The target is a phage tail assembly protein from an unclassified Mesorhizobium, possibly a single domain of it.

Target sequence: MAELADVKKARVTVDINGVDYELIPSPDAIISLSTKYDGLAPLMAALGRMNVLAMADTVIAGLGLEGAKARDMLKAVASSNLLDLMPKLTEFAAICSNGGRPLRSAEDAAQSQESSKNPM

Starting nanobody, numbered sequentially along the chain: EVQLVESGGGLVQPGGSLRLSCVGSGRGLHLYVMGWYRQAPGQEPEFLARISPSGKTKYADSVKGRFTISRDLAKSTVYLQMDYLKPEDTAVYYCNANDPVSGETAWGQGTQVTVSS

In silico complex, binder last:
Amino acid sequence: MAELADVKKARVTVDINGVDYELIPSPDAIISLSTKYDGLAPLMAALGRMNVLAMADTVIAGLGLEGAKARDMLKAVASSNLLDLMPKLTEFAAICSNGGRPLRSAEDAAQSQESSKNPM
Amino acid sequence: EVQLVESGGGLVQPGGSLRLSCVGSGRGLHLYVMGWYRQAPGQEPEFLARISPSGKTKYADSVKGRFTISRDLAKSTVYLQMDYLKPEDTAVYYCNANDPVSGETAWGQGTQVTVSS
């Protein structure tokens, strides 16, 4: 029952072989990625190099996959359009670095409805 | 392996409403393309609606505007809200799950919907 009643976590949609998935920056995903890469900064560096395992691990964590589902997704990510995927995964990792909340682009007016007010 | 159980079928008067539920066991529904189909006696199965892993929906023209697919991921449940029901909506309704990565597919056992006076 403990939804963050007044705060929504940011989500990133990724396309894997023509199917859209929504990555959730859950505490488990953040902990798992930080543990595996000894921090989210090393993860982001690996993503910047388009390291396929880092990209797959990010998707897997964002979807909460384990076991056979995780292994299948690793292969699916490896066969996807990695160039399109990398910026989305970098964005997701940055959101994870912000505790799962929208990036400091709180200036991102989409959430706050200020998009109609033009930045001054 | 995902297993699906439909419920909520029954007898309803024309013009009435009914909400079907499909409870999934196993992994979370955010991994599957979930869909509803129906089959009346002597007819071929008919696609009604689907919801993608990201939550995008698609409807058959025959039910657009009357039926709504939705889901509650926390409850592992997919719903089909059916409004303005007509006698031709009488059928067995089936829930379907497809994992687009592995190809895994599952069907529920079906729930009968009868629209009649």
């Amino acid at each position: 029952m403990a939804e963050l009643a007044d705060v929504k976590k940011a989500r990133v949609t990724v396309d894997i072989n023509g199917v859209d998935y929504e990555l959730i920056p859950s505490p488990d995903a953040i902990i798992s990625l930080s543990t595996k890469y000894d921090g989210l900064a090393p993860l982001m560096a690996a993503l910047g190099r388009m390291n396929v395992l880092a990209m797959a691990d990010t998707v897997i964590a964002g979807l909460g996959l384990e076991g056979a589902k995780a292994r299948d997704m690793l292969k699916a990510v490896a066969s996807s359009n990695l160039l399109d995927l990398m910026p989305k995964l970098t964005e997701f990792a940055a959101i994870c670095s912000n505790g799962g909340r929208p990036l400091r682009s709180a200036e991102d007016a989409a959430q706050s409805q200020e998009s109609s007010k033009n930045p001054m | 392996e995902v297993q699906l159980v439909e419920s909520g079928g029954g007898l309803v008067q024309p013009g009435g409403s009914l909400r079907l539920s499909c409870v999934g066991s196993g992994r979370g529904l955010h991994l599957y393309v979930m869909g509803w189909y129906r089959q009346a006696p002597g007819q071929e199965p008919e696609f009604l609606a689907r919801i993608s892993p990201s939550g995008k929906t698609k409807y058959a023209d025959s039910v657009k505007g009357r039926f709504t697919i939705s889901r509650d991921l926390a409850k592992s449940t997919v719903y089909l809200q059916m409004d303005y029901l007509k006698p031709e909506d009488t059928a067995v309704y089936y829930c379907n799950a497809n994992d687009p990565v592995s190809g895994e597919t599952a069907w529920g056992q079906g729930t009968q919907v009868t629209v009649s006076s």

All structures are computer models, and the effects on binding are predicted by evaluating them rather than measured.

Round 1 introduces Met34Leu into CDR1 of the nanobody, and the modelled interaction is essentially unchanged. Neither side chain makes a lasting contact with the target, which probably explains why one hydrophobic residue can stand in for the other. The starting sequence remains the best design so far.

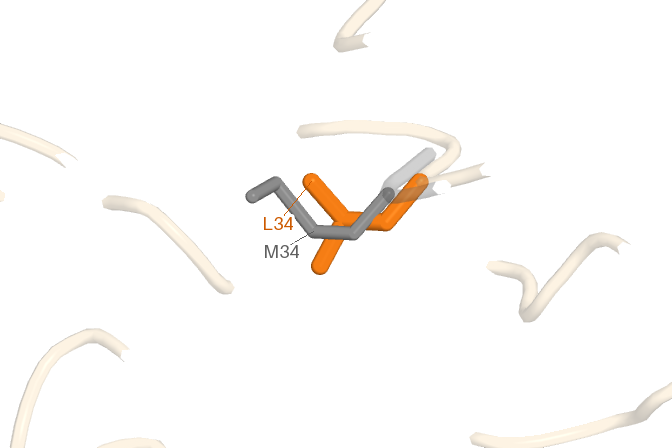
Met34Leu, with no target residue near enough to draw; close-ups show the old side chain in gray, the new one in orange and target residues in blue. These views use one predicted model apiece and draw its polar contacts as dashes; the text counts only contacts that most of the models share.

In round 2, Asp99Pro in CDR3 is predicted to diminish binding greatly. Asp99 forms a salt bridge with Lys69 on a target helix, whereas the proline variant cannot be placed reliably. Proline removes the negative charge and restricts the backbone, and either could contribute. Asp99 stays.

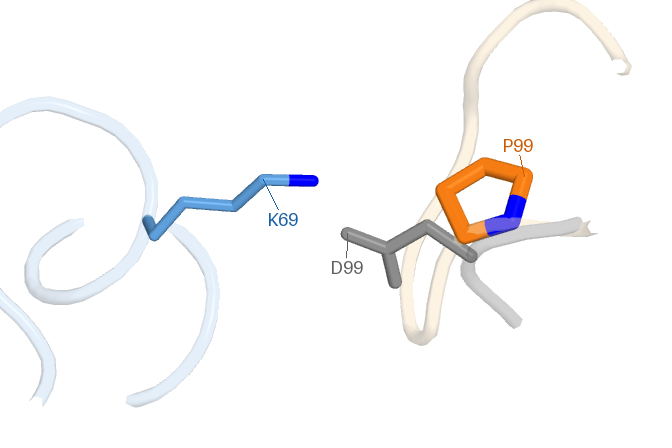
Asp99Pro, overlaid on the earlier design's pose, with target Lys69.

With Glu104Asp in round 3, the modelled interface deteriorates sharply. CDR3's Glu104 also pairs with target Lys69, but aspartate, one methylene shorter, holds no stable contact. Hydrogen bonds from binder His30 to the backbone of target Leu63 and from binder Tyr32 to target Lys69 disappear too. Reach evidently matters alongside charge, and glutamate is kept.

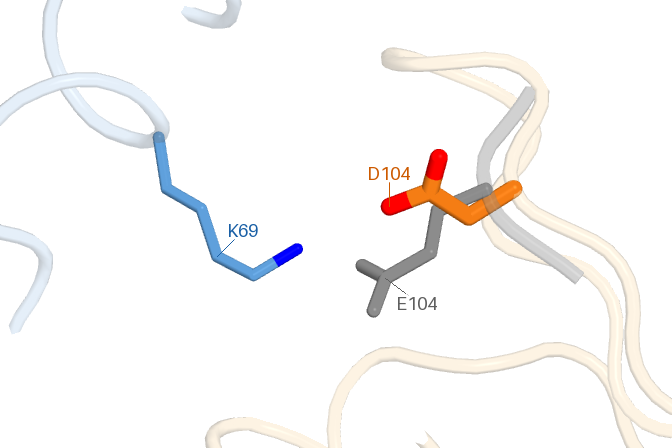
Glu104Asp with target Lys69.

Round 4 tests Ser102Tyr in CDR3, which is predicted to bind far worse and is discarded. The serine only grazes target Asp72, and with tyrosine the model finds no dependable binding mode. There may be too little room beside the target helix for an aromatic ring.

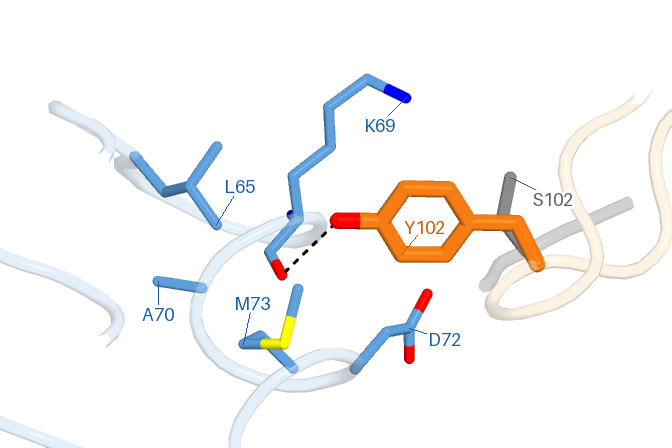
Ser102Tyr with target Leu65, Lys69, Ala70, Asp72 and Met73.

Asp99Gly, in round 5, makes the modelled interaction much weaker. The salt bridge to target Lys69 is removed, and the nanobody's placement becomes uncertain. Since flexible glycine fares like rigid proline, the missing carboxylate is the likeliest common cause. Aspartate is again retained.

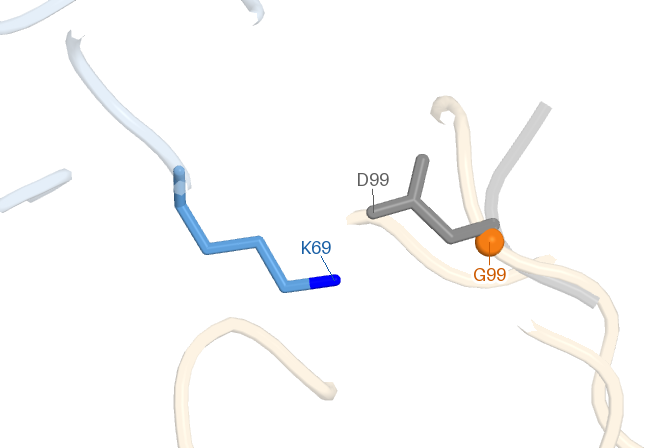
Asp99Gly, overlaid on the earlier design's pose, with target Lys69.

Round 6 brings His30Lys to CDR1, and the design is predicted to bind worse. Histidine rests against target Leu63 and hydrogen-bonds to its backbone, while lysine merely brushes it. A flexible, charged chain seems less suited than a ring to this nonpolar spot. Added packing between binder Lys56 and target Asp20 does not compensate, so His30 stays.

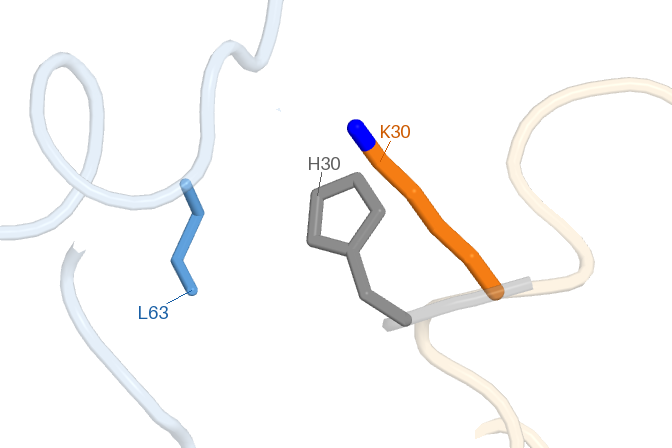
His30Lys with target Leu63.

In round 7, the modelled interface deteriorates severely with Pro53Glu. This CDR2 proline lies against Val19 and Tyr21 on a target strand, and the glutamate variant has no reliable pose. A carboxylate is probably unwelcome on that hydrophobic patch next to acidic target Asp20 and Glu22, and the loop also loses proline's rigidity. The mutation is dropped.

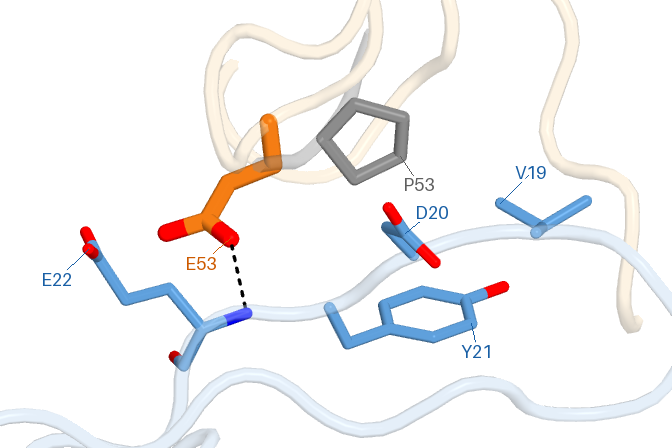
Pro53Glu with target Val19, Asp20, Tyr21 and Glu22.

Arg27Lys, the CDR1 mutation of round 8, is predicted to diminish binding. Arginine's faint contact with target Glu66 gives way to an equally faint one with target Lys69, and binder Lys56 gains packing against target Asp20. These small shifts do not clearly account for the result. Arginine is kept.

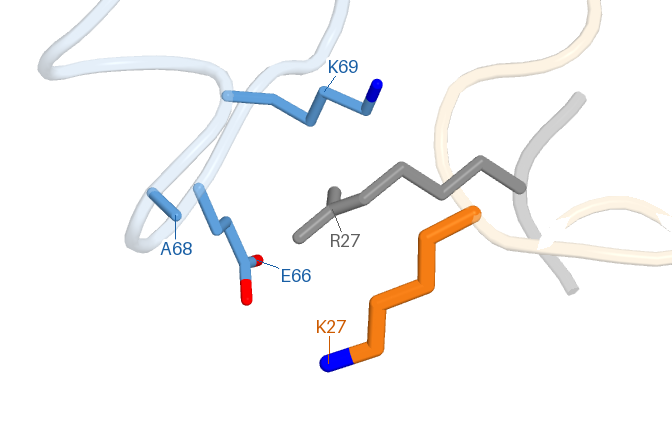
Arg27Lys with target Glu66, Ala68 and Lys69.

Round 9 tries Arg27Ser, and the modelled interaction gets weaker. The contacts shift just as they do with lysine. Charged and neutral replacements both fall short, suggesting something particular to arginine that the contacts do not reveal. The starting sequence is still the best design so far.

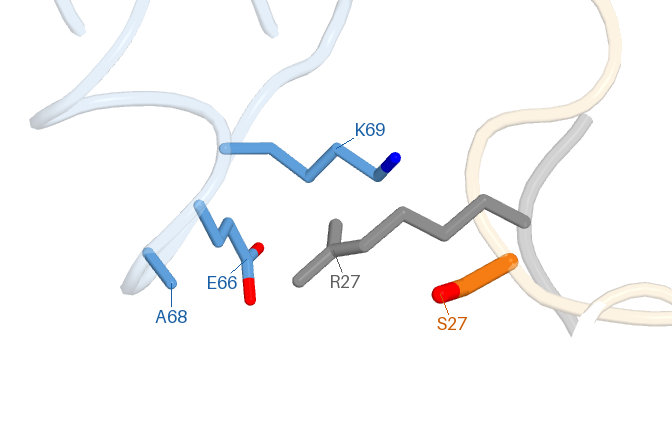
Arg27Ser with target Glu66, Ala68 and Lys69.

In round 10, Leu31Phe in CDR1 is predicted to boost binding. Leucine contacts target Leu63 and Leu65, whereas phenylalanine keeps Leu65 and trades Leu63 for Tyr21 and Lys69. The larger ring thus links the target's strand, loop and helix, plausibly filling the space between them more fully. Binder Ser102 gains a hydrogen bond to target Lys69 as binder Tyr32 loses its own. This variant becomes the best design so far.

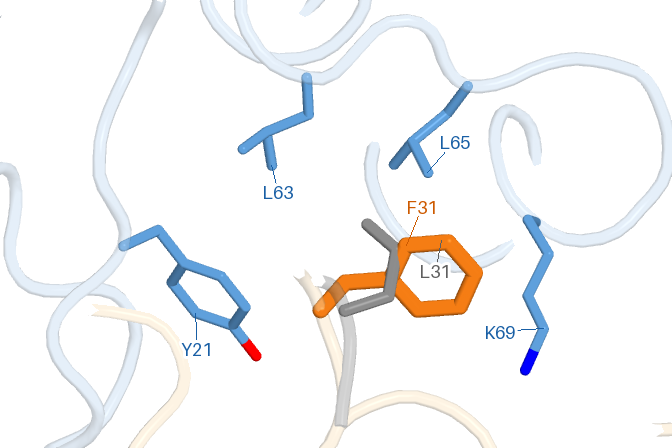
Leu31Phe with target Tyr21, Leu63, Leu65 and Lys69.

Round 11 adds Ser102Phe to that design, and the modelled interaction becomes far weaker. Phenylalanine cannot supply serine's new hydrogen bond to target Lys69, and no convincing pose emerges. Tyrosine fares as badly before that bond exists, so bulk is the more likely shared problem. Serine remains.

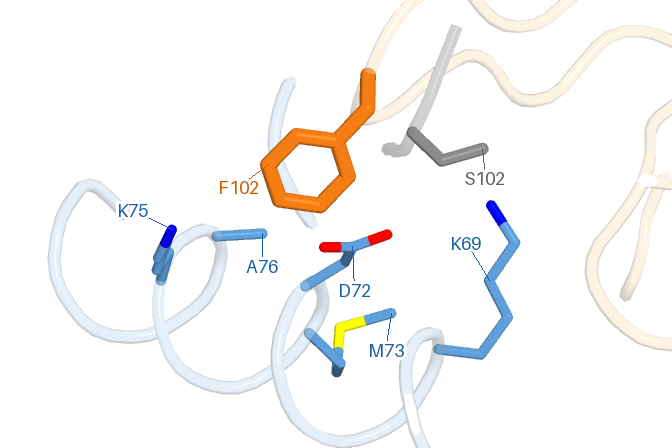
Ser102Phe with target Lys69, Asp72, Met73, Lys75 and Ala76.

His30Trp, in round 12, leaves predicted binding about the same. Tryptophan gives up the hydrogen bond to the backbone of target Leu63 and instead covers target Tyr21, Leu63 and Leu65. Binder Phe31 gains a backbone hydrogen bond to target Tyr21 and contact with target Met73, and binder Tyr32 bonds to target Lys69 again. Meanwhile, binder Arg27 and Ser102 lose their packing and hydrogen bond, respectively, with that lysine, and binder Val101 leaves target Ala76. Gains and losses appear to cancel, and histidine is retained.

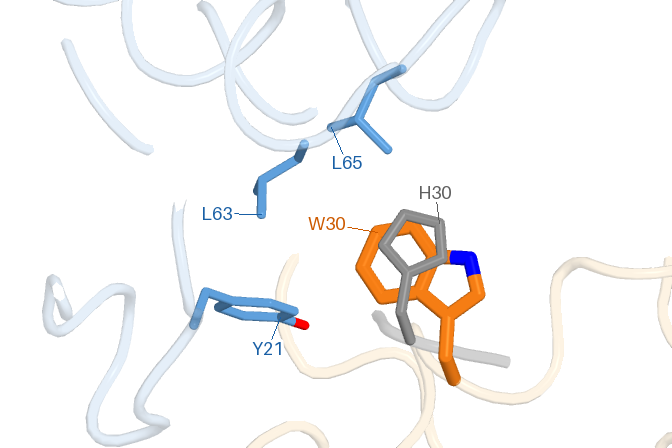
His30Trp with target Tyr21, Leu63 and Leu65.

In round 13, the modelled interface improves with Ser54Ala in CDR2. Like serine, alanine sits against target Asp20 and Tyr21 and makes a backbone-to-backbone hydrogen bond with Asp20, so the hydroxyl appears dispensable. Binder Ser52 now hydrogen-bonds to target Asp20, while binder Lys56 loses its salt bridge to it. The smaller, nonpolar residue may let the loop settle more snugly along the strand. Ala54 joins Phe31 in the best design so far.

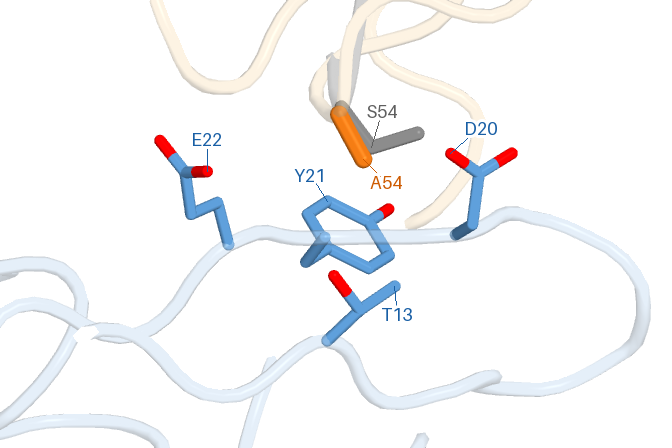
Ser54Ala with target Thr13, Asp20, Tyr21 and Glu22.

Round 14 introduces Pro53Tyr, which is predicted to bind much worse and is set aside. Proline's compact fit against target Val19 and Tyr21 is replaced by no trustworthy pose. Tyrosine is uncharged, so the difficulty at this position probably extends to size or backbone shape.

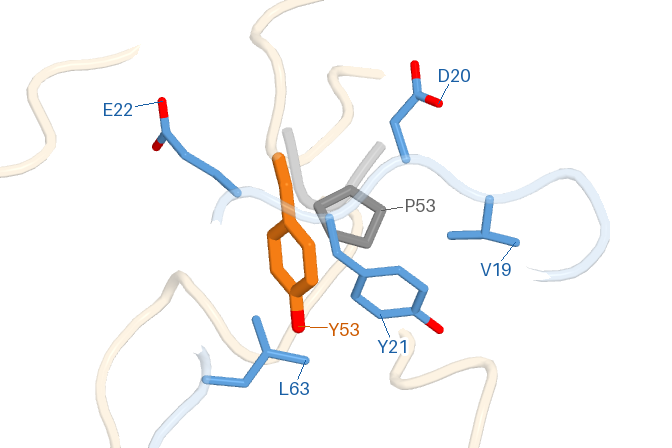
Pro53Tyr with target Val19, Asp20, Tyr21, Glu22 and Leu63.

With Pro53Leu in round 15, the modelled interaction weakens drastically. Leucine should suit target Val19 and Tyr21 chemically, yet the binding mode is again uncertain. Acidic, aromatic and aliphatic replacements all fare alike, pointing to proline's small ring and the bend it imposes on CDR2. Pro53 stays.

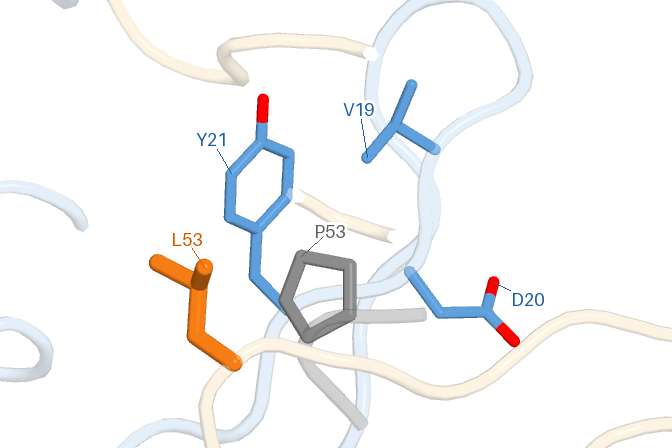
Pro53Leu with target Val19, Asp20 and Tyr21.

Ser52Lys, in round 16, is predicted to diminish binding greatly. The CDR2 serine hydrogen-bonds to target Asp20, but lysine makes no persistent contact despite its complementary charge. CDR1 rearranges as well: Arg27 and Phe31 leave target Lys69, Arg27 pairs with target Asp28, and His30 contacts target Ile24 and the backbone of target Gly62. The long side chain may push the nanobody out of position, and serine is kept.

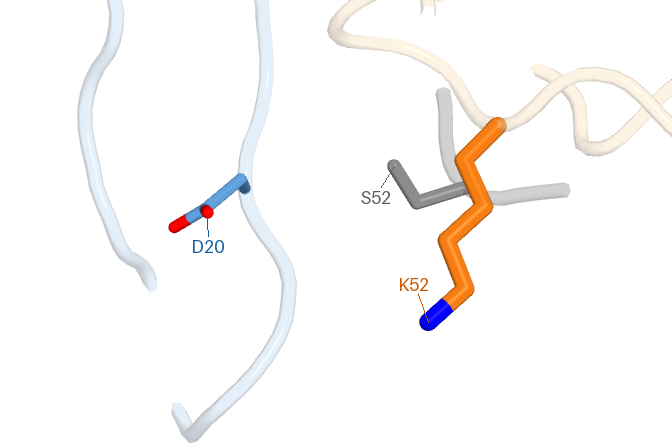
Ser52Lys with target Asp20.

In round 17, Tyr32Glu in CDR1 causes the modelled interface to deteriorate steeply. Tyrosine by now only skims target Lys69, and glutamate forms no salt bridge or other stable contact. Binder Arg27 and Ser102 lose their contacts with that lysine, while binder Ala54 gains one with target Glu22. The ring may support the neighbouring loops, or another acid may clash electrostatically with binder Asp99 and Glu104. The mutation is not adopted.

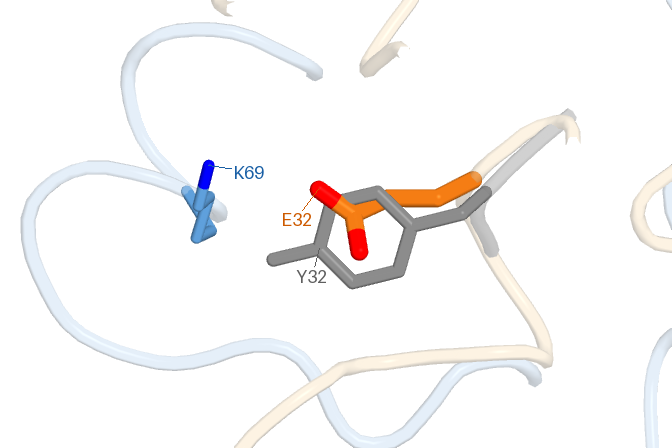
Tyr32Glu with target Lys69.

The best design overall carries Leu31Phe + Ser54Ala. It has a confidently modelled interface and is predicted to bind far better than the starting nanobody.

Final sequence: EVQLVESGGGLVQPGGSLRLSCVGSGRGLHFYVMGWYRQAPGQEPEFLARISPAGKTKYADSVKGRFTISRDLAKSTVYLQMDYLKPEDTAVYYCNANDPVSGETAWGQGTQVTVSS

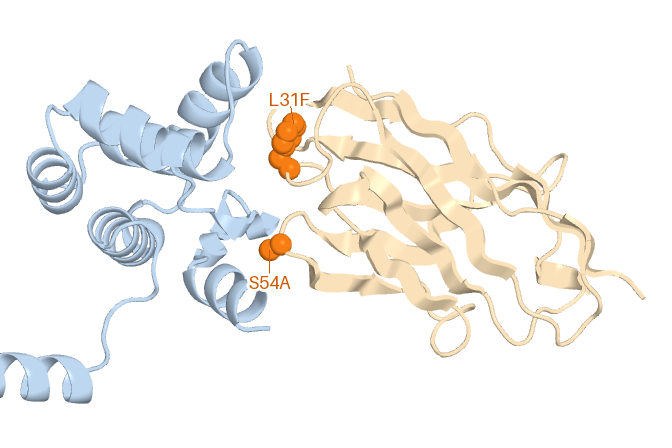
The final complex, with the target in pale blue, the binder in pale orange and the Leu31Phe and Ser54Ala side chains as orange spheres.

The predictions favor a binder that grips both the target's Lys69 helix and its strand from Val19 to Tyr21. At the helix, binder Asp99 and the longer Glu104 supply salt bridges to Lys69, small polar Ser102 adds a hydrogen bond, and hydrophobic Val101 lies against target Asp72, Met73 and Ala76. Between helix and strand, an aromatic residue at binder position 31 spans target Tyr21, Leu65 and Lys69, while position 30 accepts histidine or tryptophan beside target Leu63. Along the strand, compact binder residues are preferred: Ser52 and the Ala54 backbone bond to target Asp20, Pro53 meets target Val19 and Tyr21, and Pro100 also touches that valine.

The models argue against removing the acid at binder position 99, shortening it at 104, placing aromatic rings at 102 or replacing Pro53. They also favor keeping binder Arg27 and Tyr32, although direct contacts explain these preferences poorly. An opposite charge nearby is not enough reason to add a charged residue, as both Ser52Lys and Tyr32Glu are predicted to bind far worse.